Designing a minibinder against a Bacteroidota nucleotide-diphospho-sugar transferase

This site on a Bacteroidota nucleotide-diphospho-sugar transferase poses a mixed chemical problem. Greasy helical surfaces lie beside a pocket rich in polar and charged groups, so a binder must bury nonpolar side chains without leaving charges stranded. Our 75-residue minibinder approaches it with two helices and a long connecting loop.

Target sequence: MSFNIPILLLTFNRLDTTVRVFEKIKQLKPKYLFIASDGPRSDKPGEAQKVEAVKNYIFSQIDWDCEIKTLFRKKNLGCGRAVSEAITWFFESVDKGIILEDDCLPHPDFFTFCKEALDYYDNDARVLSVSGTNLQGGVQRGDGSYYFSNYGGIWGWATWARVWKNYDFEMKNLDSFLETGSLRKIFSDRKQQRFWTEILKRAKHIDTWDYQWHQMTWTYGGIHIVPNFNLIENIGFSNDGTHTANKPYWYDRLTNLNAKVQLKNIVHPEYIGINTKADDFLFEKCYKPISLYTRVCLFLKKRITKLL

Starting binder: MTNKEKLEEIEILMAQTRAFIRALEKPQSPYDNQYSSSKGPGAVIFKILIKDSKEMLRALQEGYRKTLKEYEAEQ

Predicted starting complex, target first:
Amino acid sequence: MSFNIPILLLTFNRLDTTVRVFEKIKQLKPKYLFIASDGPRSDKPGEAQKVEAVKNYIFSQIDWDCEIKTLFRKKNLGCGRAVSEAITWFFESVDKGIILEDDCLPHPDFFTFCKEALDYYDNDARVLSVSGTNLQGGVQRGDGSYYFSNYGGIWGWATWARVWKNYDFEMKNLDSFLETGSLRKIFSDRKQQRFWTEILKRAKHIDTWDYQWHQMTWTYGGIHIVPNFNLIENIGFSNDGTHTANKPYWYDRLTNLNAKVQLKNIVHPEYIGINTKADDFLFEKCYKPISLYTRVCLFLKKRITKLL
Amino acid sequence: MTNKEKLEEIEILMAQTRAFIRALEKPQSPYDNQYSSSKGPGAVIFKILIKDSKEMLRALQEGYRKTLKEYEAEQ
């Protein structure tokens, strides 16, 4: 039987990482494959050739019975629009699926984990997504193969059309969301509330898509599945695929990449509920250190505004 | 505050803002990849802060030019 959960592969101009990610998809031989690519930037010499090289590679490698759909942009839309519109396009055709960027290298168990979780929670409106990345440093959270989080990861993930239909790139309800104290309903920790208030205000004005996704999921109060073993290696920290110069210092420790993945028999937790300790750990390790920079930025801005 | 004092304060803030931008950019890849994995936990936040800080630097540079004209007119 072929793997029947649809897969969206988001590509652009990085052949080296795409080859590695696509080889995992090819080994899986999925029945349904959606491929999207942003268009080249007009002011970047050679980029059109790189974008075409990625497309040519992918099509040269498809040698199994696969239903393929493509969304290839002629002009560069930028990360925010290119990614979110590709996901919307994907869910116009399918009711659930797996989403991989060209630098999210999956463990083989990632695909079977996503399928099991998508099928098991298909009719449970509380569950909004399935993450592939674990940033808990090898700490077992809860009594199953995964735990539930307010933080849905997007380094290799899966969701449903029923969830994505509520995505709003422009976050038209952001002011109301913040003014009604909605973050207090999601996070009891005031540091997390203040941090996300500031970040969401700024993210509205940046070419990104994923904080709009978080804001939407927090509006609906739903929860995300996070595996207790890391199933995605991010290989996008350097262009040569072997160089780790730009990798966050915590990455290897928190992902526990050398651990043997043991996810053969998925055990569903007995109860559905946020693992607050896991969410606090993630915030403390990955976001809280950034809050010092946010505070310095705010301090400078206040001094500049007062002077000028 | 005199225009001379204001120029001195702007110079201090520009130096501080430049140093802050360097600190923000040090943990980030210098490579231009608007579509890629720079979206990990925290990475987009650093891009936001870099953008905001560069805008602050530009505002300081314009404020310096305007204040310098006023100071020179007083001479």
């Amino acid at each position: 039987m072929s793997f029947n959960i649809p897969i969206l592969l988001l590509t652009f101009n990085r052949l080296d990482t795409t080859v590695r990610v696509f080889e995992k998809i090819k080994q899986l031989k999925p029945k349904y494959l959606f491929i999207a690519s942003d268009g080249p930037r007009s002011d970047k010499p050679g980029e059109a050739q790189k974008v075409e090289a990625v497309k040519n590679y992918i099509f040269s490698q498809i040698d199994w019975d696969c239903e393929i759909k493509t969304l290839f942009r002629k002009k560069n839309l930028g990360c925010g629009r290119a990614v979110s519109e590709a996901i919307t396009w994907f869910f116009e055709s399918v009711d659930k699926g797996i989403i991989l960027e060209d630098d999210c290298l999956p463990h083989p168990d990632f695909f079977t984990f996503c399928k099991e979780a998508l099928d098991y929670y298909d009719n449970d409106a509380r569950v909004l997504s399935v993450s592939g990345t674990n940033l808990q440093g090898g700490v077992q959270r809860g009594d199953g193969s995964y735990y539930f989080s307010n933080y849905g990861g997007i380094w290799g993930w899966a969701t449903w059309a029923r969830v994505w239909k509520n995505y709003d790139f422009e976050m038209k309800n952001l002011d109301s969301f913040l003014e009604t104290g909605s973050l207090r309903k999601i996070f009891s920790d005031r540091k997390q509330q203040r941090f996300w208030t500031e970040i969401l205000k700024r993210a509205k004005h940046i070419d990104t898509w994923d904080y709009q996704w978080h804001q939407m999921t927090w509006t609906y109060g739903g929860i995300h599945i996070v595996p207790n073993f890391n199933l995605i290696e991010n290989i996008g920290f350097s262009n040569d695929g072997t160089h780790t110069a730009n990798k966050p210092y915590w990455y290897d420790r928190l992902t526990n990449l050398n651990a043997k993945v043991q996810l053969k028999n998925i055990v569903h937790p007995e109860y559905i509920g946020i693992n607050t300790k896991a969410d606090d750990f993630l915030f403390e390790k990955c976001y809280k250190p950034i809050s010092l920079y946010t505070r310095v930025c705010l301090f400078l801005k206040k001094r500049i505004t007062k002077l000028l | 505050m005199t225009n001379k004092e204001k120029l001195e304060e702007i110079e201090i803030l520009m130096a501080q803002t430049r140093a802050f931008i360097r600190a923000l950019e040090k943990p980030q890849s210098p490579y231009d990849n608007q579509y890629s994995s720079s979206k990990g936990p925290g990475a987009v936040i650093f891009k936001i802060l870099i953008k905001d800080s560069k805008e602050m630097l530009r505002a300081l540079q314009e404020g310096y030019r305007k204040t310098l004209k006023e100071y020179e007119a007083e001479q």

All structures and effects on binding here are computed estimates, untested by experiment. Each step mutates the binder and compares the result with the baseline, the best design so far.

Step 1. Problem: Asparagine 33 to aspartate, glutamine 34 to asparagine and tyrosine 35 to arginine alter the loop, while valine 44 to histidine alters the second helix. In order, the old residues graze target Arg14, hydrogen-bond to target Asn76, pack around target Phe12 and Val83, and rest on target Thr208 and Tyr211. How does predicted affinity respond?

Solution: It hardly moves, and the baseline stays. The new loop residues make no steady contacts, while binder His44 keeps valine's partners. The contacts do not explain why the loop's losses cost so little.

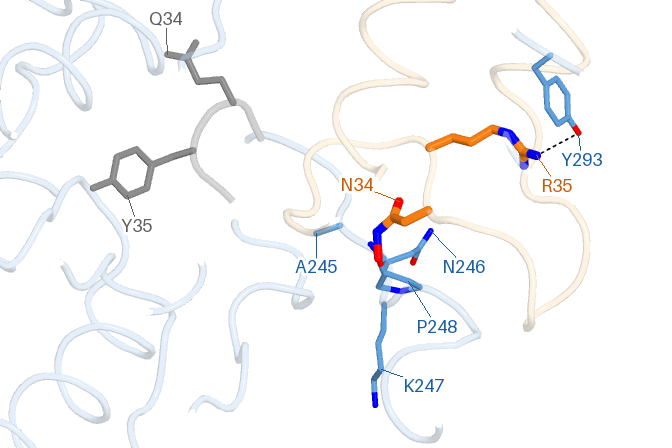
Tyrosine 35 to arginine and glutamine 34 to asparagine, with the old binder overlaid on the new pose and target Asn246, Pro248 and Tyr293 drawn; old side chains are gray, new ones orange and target residues blue. Each close-up shows one of several predicted models, with close polar atoms joined by dashes; the discussion ignores those that don't recur across predictions.

Step 2. Problem: Serine 37 only brushes the pocket around target Asp103, and leucine 49 lies against target Tyr293, Thr294 and Cys297. What follows from serine 37 to alanine with leucine 49 to glutamate?

Solution: The prediction is about level, so neither is kept. Binder Glu49 forms a salt bridge with target Arg202 and a hydrogen bond with Thr294, which may offset the nonpolar packing it gives up.

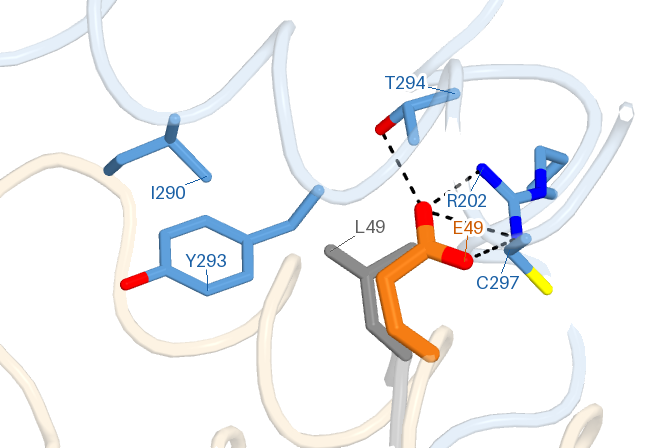
Leucine 49 to glutamate, with target Arg202, Tyr293, Thr294 and Cys297.

Step 3. Problem: Consider serine 29 to alanine, proline 30 to alanine, serine 37 to glutamate and aspartate 52 to glutamate. The first two positions skim target Asn246, the third skims the pocket, and the last forms a salt bridge with target Arg202. Does the design gain or lose?

Solution: Predicted affinity rises, and all four mutations enter the baseline. The alanines still skim target Asn246, binder Glu37 grazes target Asp207, and binder Glu52 retains the salt bridge. Its longer reach may suit that pairing, but the contacts change too little to single out a cause.

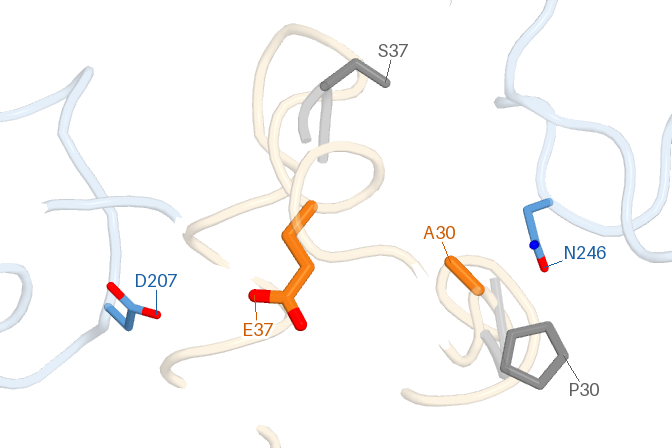
Serine 37 to glutamate and proline 30 to alanine, with the old binder overlaid on the new pose and target Asp207 and Asn246 drawn.

Step 4. Problem: The mutations are alanine 30 to tryptophan, aspartate 32 to glutamine, serine 38 to arginine and lysine 47 to glutamate. The first two residues contribute little contact. Binder Ser38 makes a backbone hydrogen bond with target Trp155, while binder Lys47 packs on target Ile206 and bonds to the backbone of Asp207. What is expected?

Solution: This variant is a poorer predicted binder and is dropped. Binder Gln32 reaches target Asn246 and binder Arg38 reaches target Cys79, but both hydrogen bonds disappear. Glutamate cannot donate a hydrogen bond as lysine does, which may account for part of the decline.

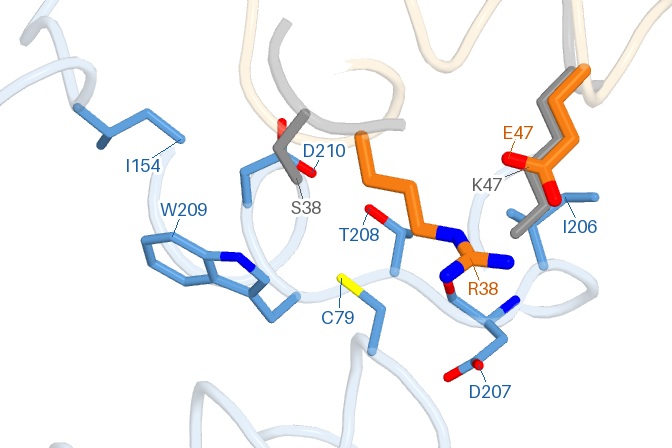
Serine 38 to arginine and lysine 47 to glutamate, with target Cys79, Ile206 and Asp207.

Step 5. Problem: Glutamate 9 pairs with target Arg303, lysine 39 pairs with target Asp103 while sitting near Arg14, methionine 56 lies on target Leu300, Lys301 and Ile304, and aspartate 32 has no steady partner. What comes of glutamate 9 to tyrosine, aspartate 32 to leucine, lysine 39 to phenylalanine and methionine 56 to glutamate?

Solution: The design is far less likely to bind, by the model, and is discarded. No reliable bound arrangement emerges, so new contacts cannot be read. Removing salt bridges and putting charge on a greasy surface are both plausible causes.

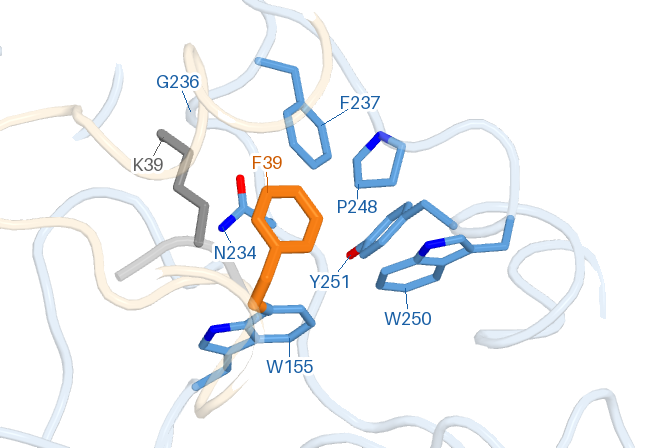
Lysine 39 to phenylalanine, with target Trp155, Phe237 and Trp250.

Step 6. Problem: Leucine 13, in the first helix, packs against target Arg303 and Ile304, and asparagine 33 against target Arg14. How do leucine 13 to phenylalanine and asparagine 33 to alanine fare?

Solution: They come out behind in the prediction, leaving the baseline in place. Binder Phe13 additionally touches target Leu300 and Leu307, but binder Gln16 loses its hydrogen bond to target Arg303, and binder Ala33 holds nothing steadily. The ring may disturb its neighbor, or the lost loop contact may matter.

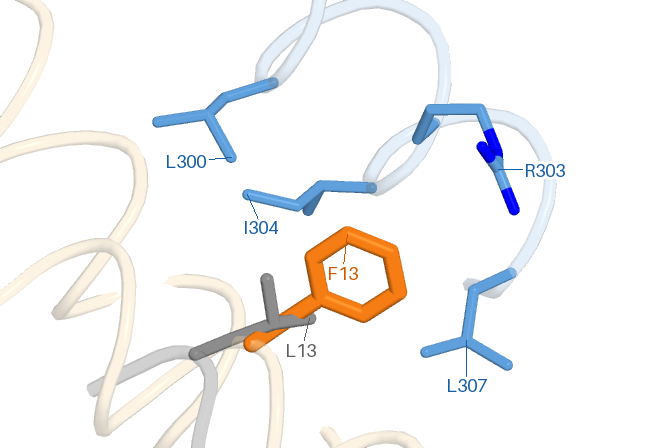
Leucine 13 to phenylalanine, with target Leu300, Arg303, Ile304 and Leu307.

Step 7. Problem: Glutamine 34 now rests on target Phe12, and valine 44 on target Thr208 and Tyr211. What is the effect of glutamine 34 to serine with valine 44 to threonine?

Solution: The pair is predicted to strengthen binding and joins the baseline. Binder Thr44 keeps the packing and adds hydrogen bonds to target Thr208 and Asp210, while binder Ser34 only brushes target Arg14 and Asp103. Threonine offers a hydroxyl on a valine-like shape, a likely advantage here, although it is not tested alone.

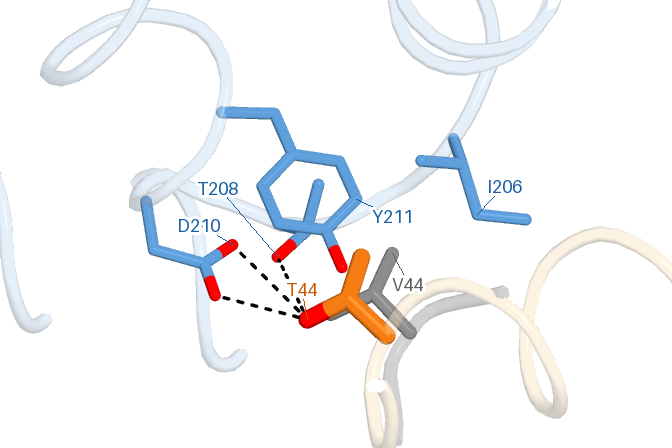
Valine 44 to threonine, with target Thr208, Asp210 and Tyr211.

Step 8. Problem: Leucine 24 sits against target Tyr293, and aspartate 32 just reaches target Arg41. What happens with leucine 24 to lysine and aspartate 32 to serine?

Solution: Predicted affinity falls sharply, and both are rejected. Binder Lys24 still packs on target Tyr293 and even hydrogen-bonds to it, but binder Leu13, Gln16 and Phe20 each lose contact with part of the target. Binder Ser32 remains peripheral, so the new charge may be unsettling the first helix.

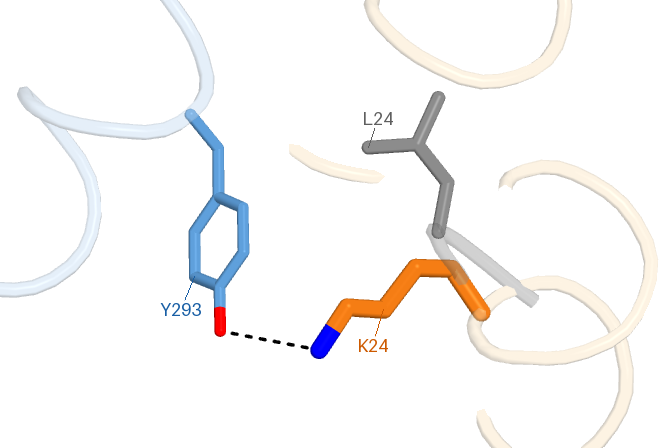
Leucine 24 to lysine, with target Tyr293.

Step 9. Problem: Tyrosine 35 nestles among target Leu10, Thr11, Asp38, Ala82 and Val83, while phenylalanine 46 covers target Ile290 and Tyr293. How do tyrosine 35 to arginine and phenylalanine 46 to leucine compare with the baseline?

Solution: They make a poorer predicted binder and are set aside. Binder Arg35 lies on target Phe12 and Cys79 instead, and binder Leu46 misses target Ile290. Lost aromatic packing may be responsible, though the same arginine is tolerated in the combination of step 1.

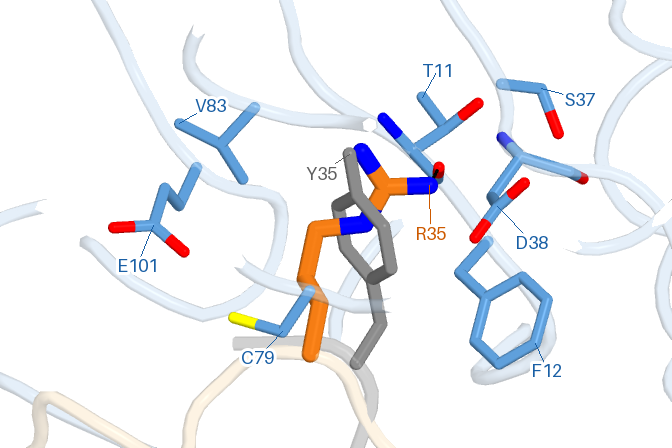
Tyrosine 35 to arginine, with target Phe12, Asp38, Cys79 and Val83.

Step 10. Problem: Take glutamate 9 to aspartate, serine 34 to alanine, serine 38 to aspartate and lysine 39 to tyrosine. The glutamate leans on target Leu307, the serines touch the pocket lightly, and the lysine sits near the like-charged target Arg14. Which way does the prediction go?

Solution: The variant comes out far behind and is not kept. Binder Tyr39 hydrogen-bonds to target Arg14 and packs on Gly236 and Phe237, but binder Asp38 lands near the negative target Glu101. Binder Thr44 and Lys47 also lose their bonds to target Thr208 and Asp207, suggesting that the loop changes carry into the second helix.

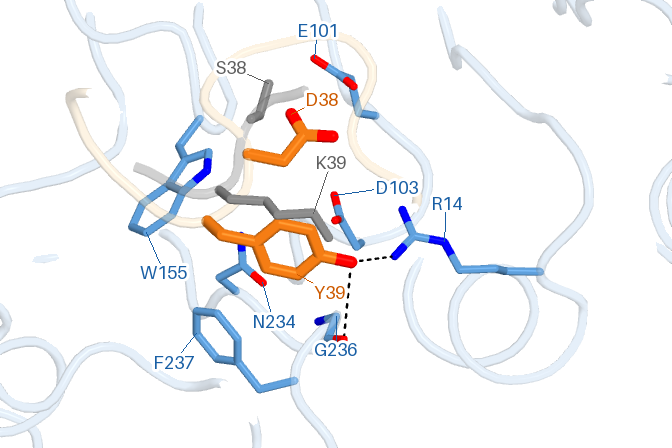
Lysine 39 to tyrosine and serine 38 to aspartate, with target Arg14, Glu101 and Phe237.

Step 11. Problem: Serine 38 grazes target Ile154 and Trp155, and isoleucine 48 fits against target Arg202, Ala203 and Ile206. What results from serine 38 to leucine with isoleucine 48 to leucine?

Solution: These are predicted to weaken binding greatly, so the baseline holds. Binder Leu38 finds little to touch, and binder Leu48 trades target Arg202 and Ala203 for Tyr211. Binder Glu52 gains a salt bridge with target Lys301, but the bonds to target Thr208 and Asp207 vanish again. The altered branching or the bulkier loop may shift the helix.

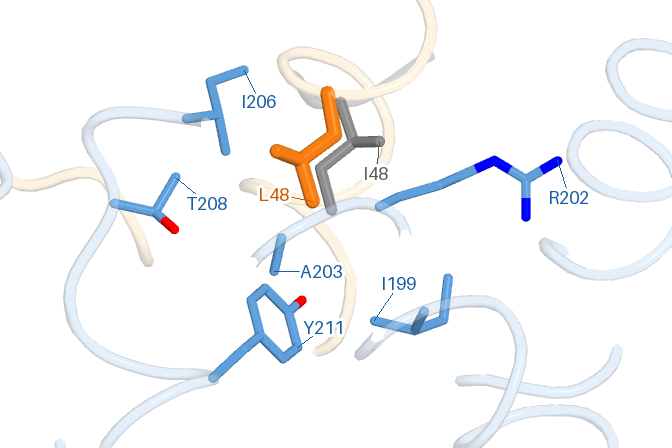
Isoleucine 48 to leucine, with target Arg202, Ala203, Ile206 and Tyr211.

Step 12. Problem: Leucine 24 packs on target Tyr293 and alanine 30 on target Asn246. Do leucine 24 to isoleucine and alanine 30 to proline change the picture?

Solution: Predicted affinity is essentially unchanged, and neither is adopted. Binder Ile24 preserves the nonpolar contact. Binder Pro30 lets go of target Asn246 while binder Asp32 pairs with target Arg41, perhaps an even exchange.

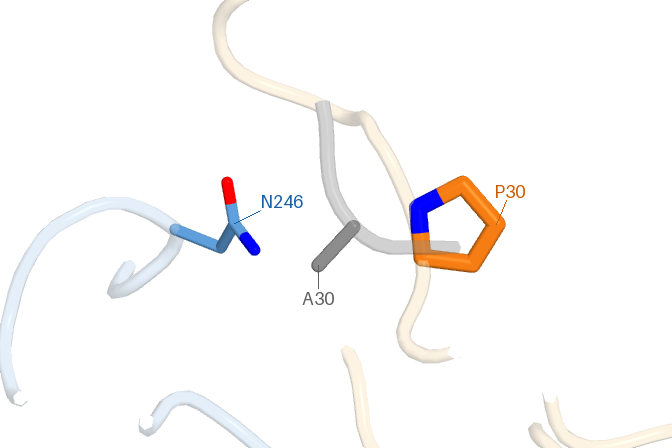
Alanine 30 to proline, with target Asn246.

Step 13. Problem: Lysine 39 lies near target Arg14, and isoleucine 45 is enclosed by target Phe195, Ile199, Tyr211, Tyr287 and Ile290. What do lysine 39 to tyrosine and isoleucine 45 to leucine do?

Solution: By the model, binding becomes much less likely, and the pair is dropped. Binder Tyr39 packs on target Phe237, while binder Leu45 loses target Tyr287. Every variant with an aromatic residue at binder position 39 fares badly, hinting that this polar pocket disfavors a ring there, though other mutations always accompany it.

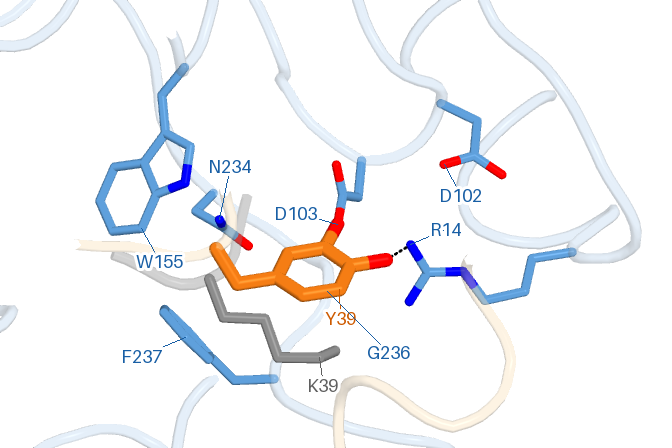
Lysine 39 to tyrosine, with target Arg14, Asp103 and Phe237.

Step 14. Problem: With leucine 24 on target Tyr293 and aspartate 32 at the fringe of target Arg41, what is expected of leucine 24 to tyrosine and aspartate 32 to glutamine?

Solution: The prediction is roughly a tie, and the baseline stands. Binder Tyr24 packs on target Tyr293, though binder Phe46 loses that contact, and binder Gln32 skims target Asn246. Together with steps 8 and 12, this suggests that binder position 24 accepts varied uncharged, hydrophobic shapes.

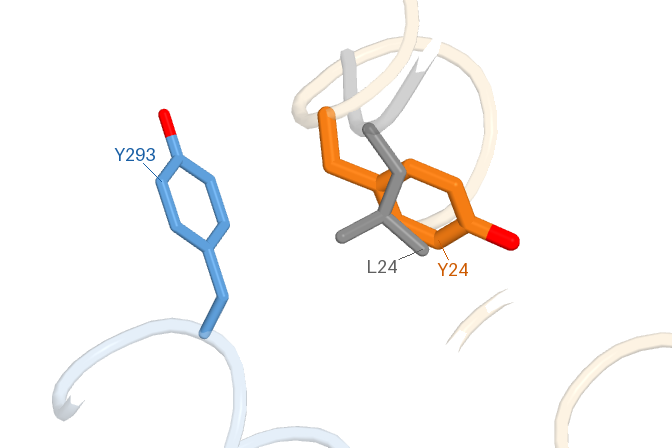
Leucine 24 to tyrosine, with target Tyr293.

The best design is the one from step 7, which also carries the mutations of step 3. It is a far better predicted binder than the start, with a confidently modeled interface.

Final binder: MTNKEKLEEIEILMAQTRAFIRALEKPQAAYDNSYSESKGPGATIFKILIKESKEMLRALQEGYRKTLKEYEAEQ

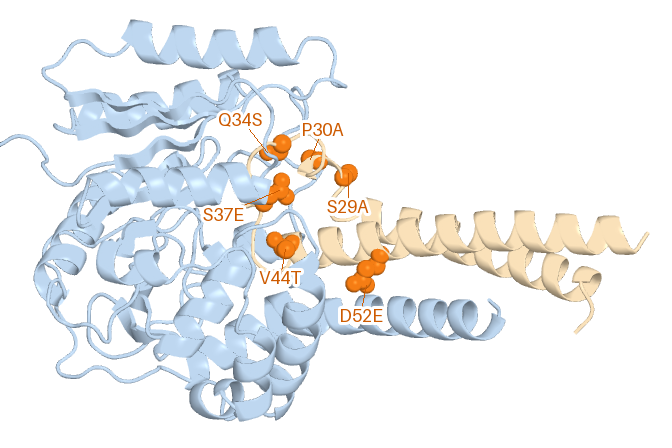
The final complex, with the target pale blue, the binder pale orange and side chains that differ from the start as orange spheres.

What does this target want? The predictions favor a hydrophobic face along the target helix running through Tyr293 to Leu307, supplied by binder Ile10, Leu13, Phe20, Leu24, Phe46, Leu49 and Met56. They favor isoleucines at binder positions 45 and 48, against target Phe195, Ile199 and Ile206, with binder Pro41 and Tyr35 packing in the pocket. Among polar groups, they favor a small hydroxyl side chain at binder position 44 for target Thr208 and Asp210, a lysine at 47 for the backbone of target Asp207, and a glutamate at 52 for target Arg202.

The predictions argue against charge at binder position 24, bulk or charge at 38, aromatic rings at 39, and assuming that leucine can replace isoleucine in the second helix. Since mutations come in groups, each of these lessons remains an inference.